# Sequence changes in a minibinder against a DUF1566 protein

The target is a DUF1566 domain-containing protein from Neptunicella marina.

Target sequence: MKILKIILGTLVLVSAWATADCQNNIPASINEDQYTQITGGMLRDNTNRLLWMRCAIGQTWNQTSGRCTGDAKPMNWQQALQLAHGYVFNQQTGWRLPNMKELNTIVERQCVRPAINEGLFPDTPADDFWTSTPSMTDPTKSWVVAFFNGSNATKTQTLFPYVRLVKTAD

Starting binder sequence: DSLEVHILDDGLKVISFSYNGRKGLVYVFPDFFVFYLDDDDYDDYEYISLDNAEKFLRKLIKKGYIDEDIKQKILDKLKELIQ

Folding the sequences together gives this model.
């Protein structure tokens, strides 16, 4: 007789499965009360009057699980701007690449790998994300936020960071 | 005050200008452009259709970000680069 029993005890140690490494001795920089979850994988930032896609471009929001499924799609800066232009999501228009100030507002400084609140932005790649902000000293480069650790850097516009879209909330 | 045009390695066309010590960049796509200004009070980029280019640039003149000469140079280069 074979053993067919699936391991029963789902260990409630989901914290052991969290991808982010968060340090309790650092104050959290994200105030979750500032955000309202909107059906269809959107987050309203009530303070900055922004509406965020909860998933990176290439991923799909799963409303039942509250997760972003599939792989994020890396693309260069020109592709990111072109994709955002006229992008429609949840029957809404006006989606755009966030500028550097906007994207830095979703960095969680308490955490690394990724430096983001995973309750608000689940399944975020711990990697570079494009901003719409170009380098003013080198027009071949644009700013990214590195969600590995929350730092900012310029990257050559032909490299392939990830993309998260935002719009001005009504 | 200066204005230059660059064609980047991936074919992306950019107009780089300066006005009163402030730098601006215009990234040119086939049917729209994206405008960026290095100014603390101008913190967003905008997608501007080419049909709206002069109207948008006149708004920048009203705010003191460019003058008529820079506006005309940008318009001339947009027309040239879209061809």

All structures and binding outcomes here are computed predictions, not measurements.

Design 1. Changing binder phenylalanine 32 to methionine and tyrosine 36 to leucine is predicted to impair binding relative to the parent sequence, the best so far and here the starting binder. Met32 keeps target His85 but loses Gln82, while Leu36 keeps target Pro134 but loses Thr133 and Met136. Flat rings may cover these surfaces better, though the two effects cannot be separated.

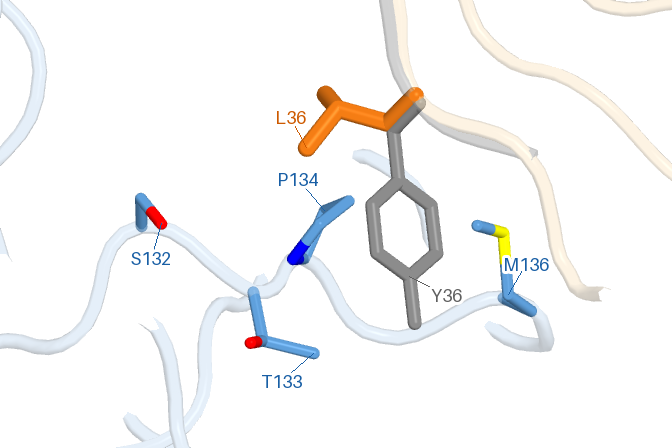
Tyrosine 36 to leucine near target Thr133, Pro134 and Met136, with the old side chain gray, the new one orange and target residues blue. Dashes in these pictures mark polar contacts in a single prediction; a bond that most other predictions lack is treated as absent in the text.

Design 2. Changing binder leucine 12 to glutamate and phenylalanine 29 to glutamate is expected to reduce affinity. Glu12 still touches target Trp77 but leaves Gln78. Glu29 hydrogen bonds to target Gln78 and Gln82, giving up the ring's packing against them and Leu81. The new bonds probably do not repay the lost nonpolar contact and the cost of drawing two charges out of water.

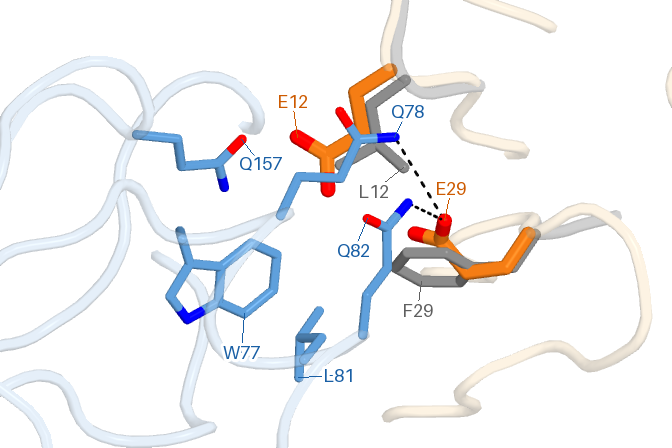
Phenylalanine 29 to glutamate and leucine 12 to glutamate near target Trp77, Gln78, Leu81 and Gln82.

Design 3. With binder arginine 22 changed to tryptophan and tyrosine 45 to aspartate, predicted binding is about the same. Neither residue at 22 makes lasting contact with the target. Asp45 gives up the tyrosine's packing on target Leu97 and Ser132 and its hydrogen bond to the Leu97 backbone, suggesting that these loop contacts are dispensable. The parent sequence stays.

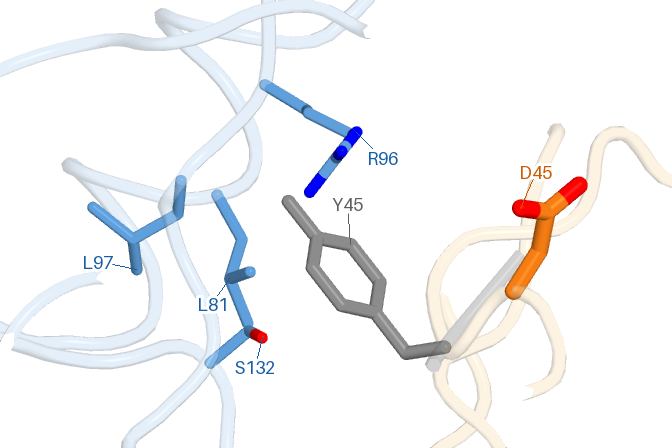
Tyrosine 45 to aspartate near target Leu97 and Ser132.

Design 4. Changing binder tyrosine 27 to leucine, in the third strand, is predicted to impair binding. The tyrosine lies against target Trp77 and Pro134 and hydrogen bonds to Gln157 and the Pro139 backbone. Leucine, shorter and without a polar tip, retains only Trp77, which likely explains the decline.

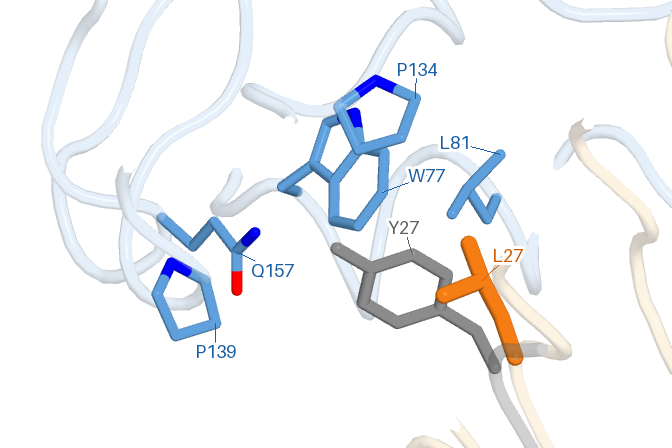
Tyrosine 27 to leucine near target Trp77, Pro134, Pro139 and Gln157.

Design 5. Changing binder phenylalanine 29 to leucine and aspartate 51 to glutamate is predicted to improve binding. Leu29 touches only target Leu81, where the ring also reached Gln78 and Gln82, and helix position 51 stays off the interface. Binder Phe32 now meets target Leu81 too, while binder Tyr45 gains target Arg96 and loses its Leu97 bond. A smaller residue at 29 may let its neighbors settle, but neither change is isolated. Both enter the parent sequence.

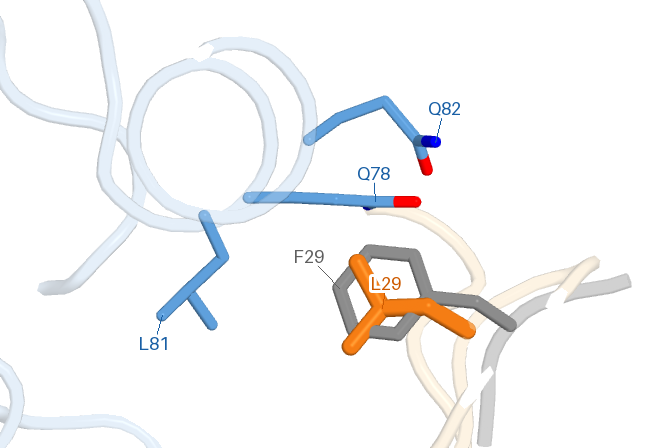
Phenylalanine 29 to leucine near target Gln78, Leu81 and Gln82.

Design 6. Changing binder leucine 29 to aspartate and tyrosine 47 to phenylalanine is expected to reduce affinity sharply. Asp29 abandons target Leu81 to touch and hydrogen bond with Gln82. Phe47 keeps target Leu81, Ala84 and Arg96 and adds His85, but loses the bond Tyr47 makes to the Leu97 backbone in the parent sequence. Either loss could matter, and the acid at 29 echoes design 2.

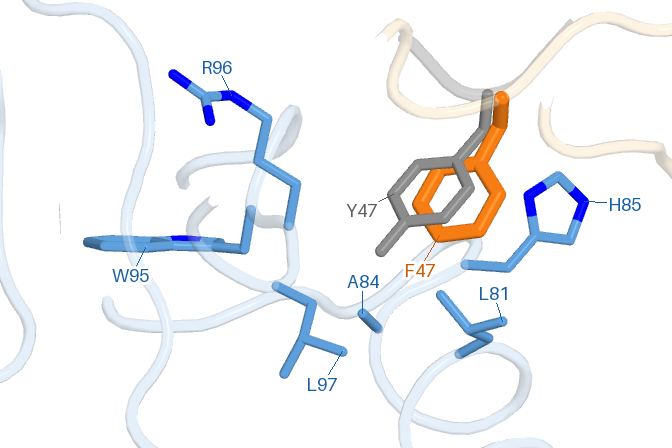
Tyrosine 47 to phenylalanine near target Leu81, Ala84, His85, Arg96 and Leu97.

Design 7. Changing binder leucine 8 to phenylalanine and tyrosine 42 to phenylalanine leaves expected affinity essentially unchanged. Phe8 rests on target Thr140 as the leucine does, and loop position 42 has no stable contact either way. The extra bulk at 8 finds no new partner, and neither change is kept.

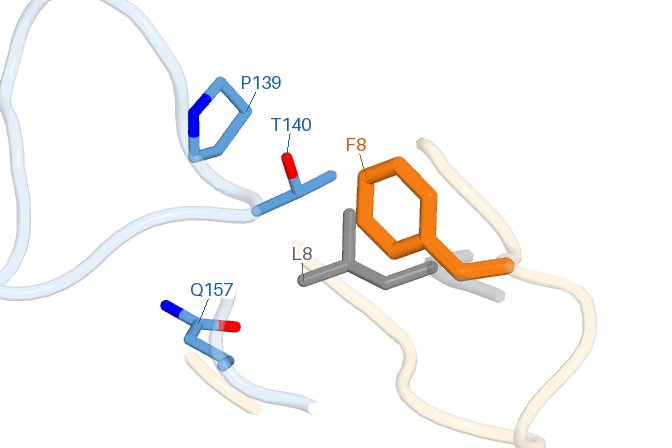
Leucine 8 to phenylalanine near target Pro139, Thr140 and Gln157.

Design 8. Changing binder tyrosine 27 to phenylalanine is predicted to impair binding. The ring still sits against target Trp77 and Pro134, but the hydrogen bonds to Gln157 and the Pro139 backbone disappear. Since only the hydroxyl is removed, its bonds appear to matter in their own right.

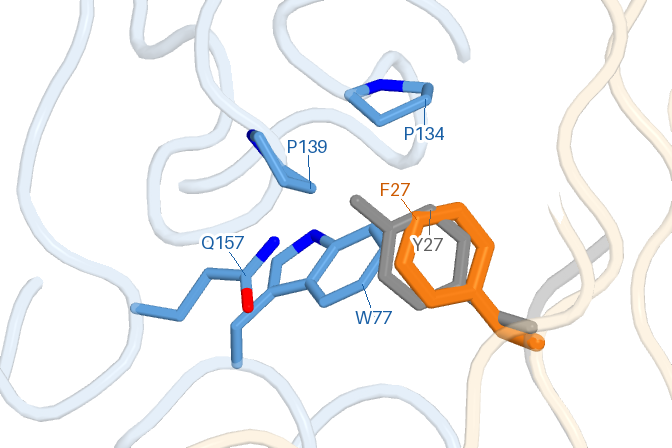
Tyrosine 27 to phenylalanine near target Trp77, Pro134, Pro139 and Gln157.

Design 9. Changing binder leucine 12 to tyrosine has little predicted effect on binding. Tyr12, in the second strand, keeps target Gln78 and loses Trp77. Elsewhere, binder Val14 gains target Pro139 while binder Tyr47 loses target Ala84 and Arg96, among other shifts that may offset one another. The parent sequence retains leucine.

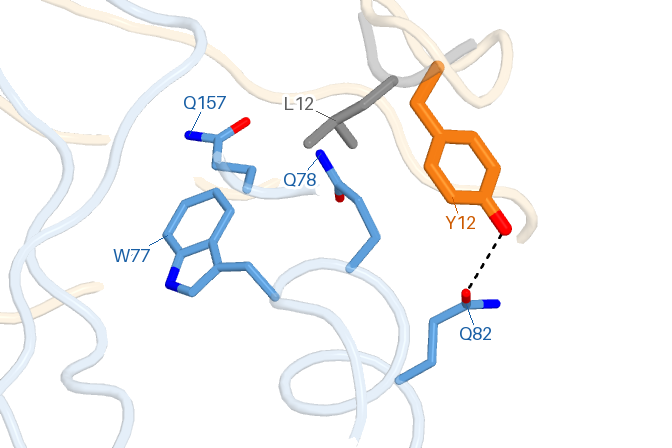
Leucine 12 to tyrosine near target Trp77 and Gln78.

Design 10. When binder tyrosine 27 changes to threonine, affinity is expected to fall. Thr27 touches only target Trp77, losing Pro134 and both hydrogen bonds, and binder Lys23 loses its bond to the target Met136 backbone. Threonine has a hydroxyl but apparently cannot hold it far enough out. With designs 4 and 8, this suggests the site needs both reach and a polar tip.

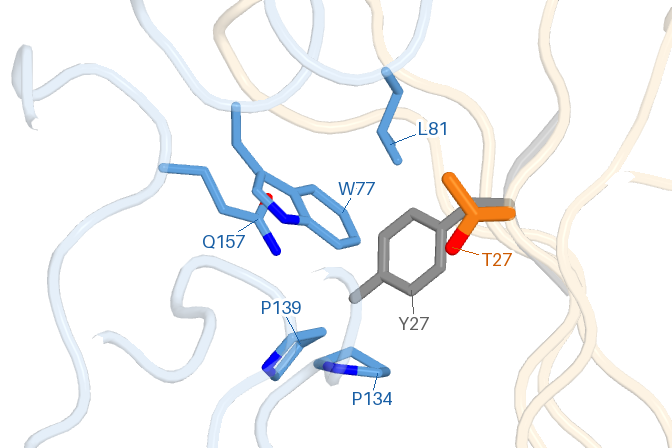
Tyrosine 27 to threonine near target Trp77, Pro134, Pro139 and Gln157.

Design 11. Changing binder leucine 25 to lysine and tyrosine 45 to phenylalanine is predicted to impair binding. Lys25 still lies against target Pro134 and Met136, and Phe45 moves from target Arg96 to Leu81 and Ser132. Binder Tyr27 and Lys23 lose their hydrogen bonds to the target. A charge on this nonpolar patch may unsettle those strand neighbors, although the change at 45 could also contribute.

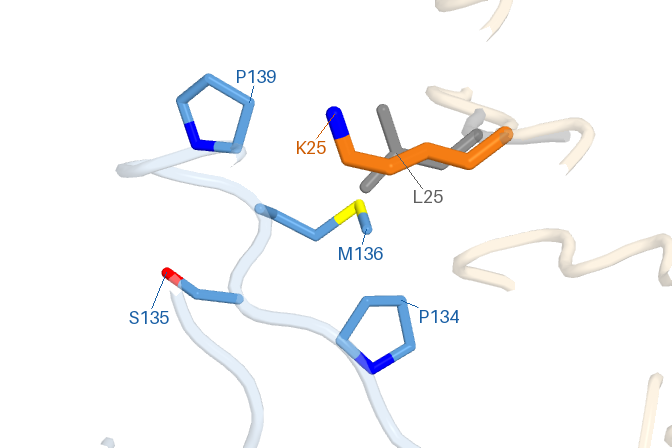
Leucine 25 to lysine near target Pro134, Met136 and Pro139.

Design 12. Changing binder aspartate 31 to asparagine is expected to leave affinity about where it is. The loop aspartate only grazes target Gln82 and His85, and asparagine makes no persistent contact. The charge here seems unimportant, and the parent sequence stands.

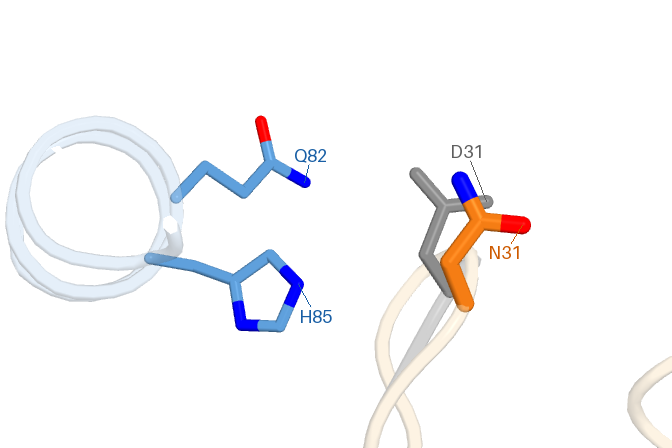
Aspartate 31 to asparagine near target Gln82 and His85.

Design 13. Changing binder phenylalanine 32 to tyrosine and aspartate 44 to valine is predicted to impair binding severely. Tyr32 keeps target His85 and hydrogen bonds to the Leu81 backbone, but no longer packs against Leu81 or Gln82. Binder Tyr47 loses target Ala84, Arg96 and its Leu97 bond. The added hydroxyl may disturb both rings, though Val44, off the interface like the aspartate, could alter the loop leading to Tyr47.

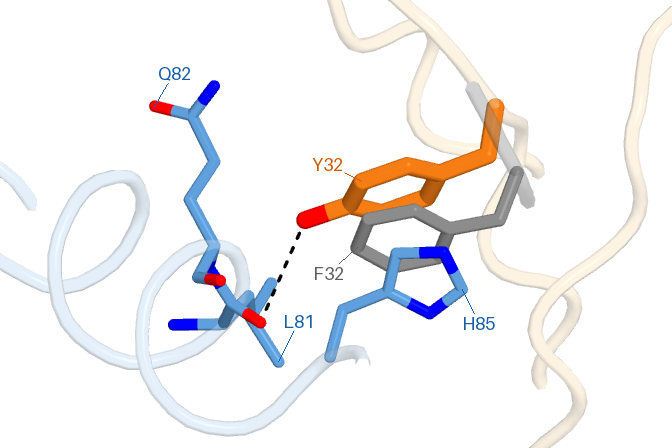
Phenylalanine 32 to tyrosine near target Leu81, Gln82 and His85.

Design 14. Changing binder aspartate 44 to leucine and tyrosine 45 to glutamine is expected to reduce affinity. Position 44 remains out of contact, while Gln45 trades target Arg96 for packing and a hydrogen bond with Ser132. Binder Tyr47 again loses target Ala84 and its Leu97 bond. Since design 3 tolerates losing Tyr45, the nonpolar residue at 44 is a plausible but unproven cause.

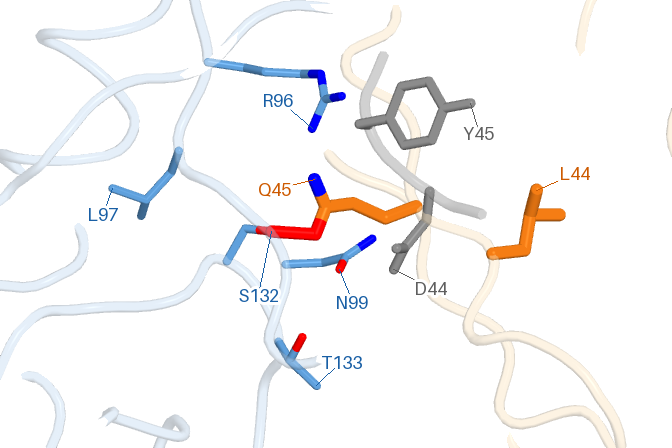
Tyrosine 45 to glutamine and aspartate 44 to leucine near target Arg96, Leu97 and Ser132, with the old binder overlaid on the new pose.

Design 15. Changing binder tyrosine 36 to phenylalanine, in the fourth strand, is expected to enhance affinity. Phe36 keeps target Pro134 and drops Thr133, while binder Leu25 gains target Pro139. Unlike Tyr27, Tyr36 makes no hydrogen bond to the target, so removing its hydroxyl may spare the cost of burying an unpaired polar group. The change joins the parent sequence.

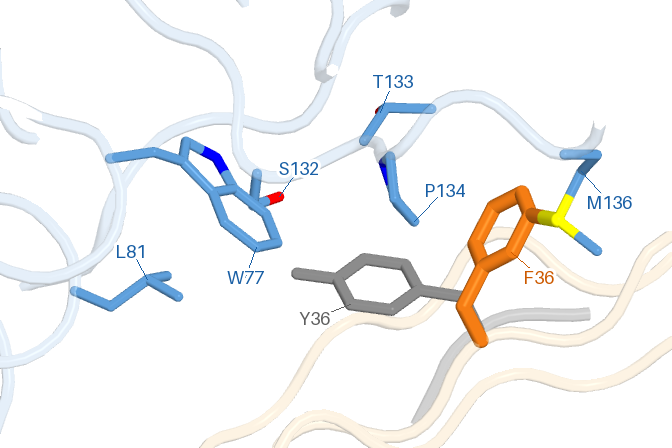
Tyrosine 36 to phenylalanine near target Thr133, Pro134 and Met136.

Design 15 is the best overall, carrying phenylalanine 29 to leucine, tyrosine 36 to phenylalanine and aspartate 51 to glutamate. It is predicted to bind far better than the starting binder, with a confidently modelled interface.

Final binder sequence: DSLEVHILDDGLKVISFSYNGRKGLVYVLPDFFVFFLDDDDYDDYEYISLENAEKFLRKLIKKGYIDEDIKQKILDKLKELIQ

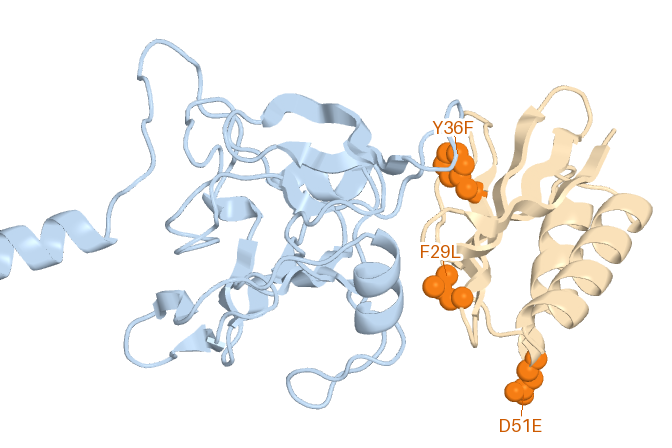
The final complex, with the target pale blue, the binder pale orange and side chains that differ from the start as orange spheres.

The predictions favor a largely nonpolar binder face with well-placed hydrogen bonds. The clearest preference is tyrosine at binder position 27, spanning target Trp77 and Pro134 and bonding to Gln157 and the Pro139 backbone. Target Pro134 is best served by phenylalanine at binder position 36, with leucine at 25 also covering target Met136 and Pro139. Around target Leu81 and His85, the favored binder set is Leu29, Phe32 and Tyr47, the last bonding to the target Leu97 backbone, although this evidence comes from paired changes. Binder positions 8, 12, 31 and 45 tolerate some variation.

The predictions argue against replacing binder Tyr27 and, less firmly, against charges at 25 or 29, a hydroxyl at 32 and nonpolar residues at 44. On this target, a polar group appears most useful when it reaches a partner without sacrificing the packing around it.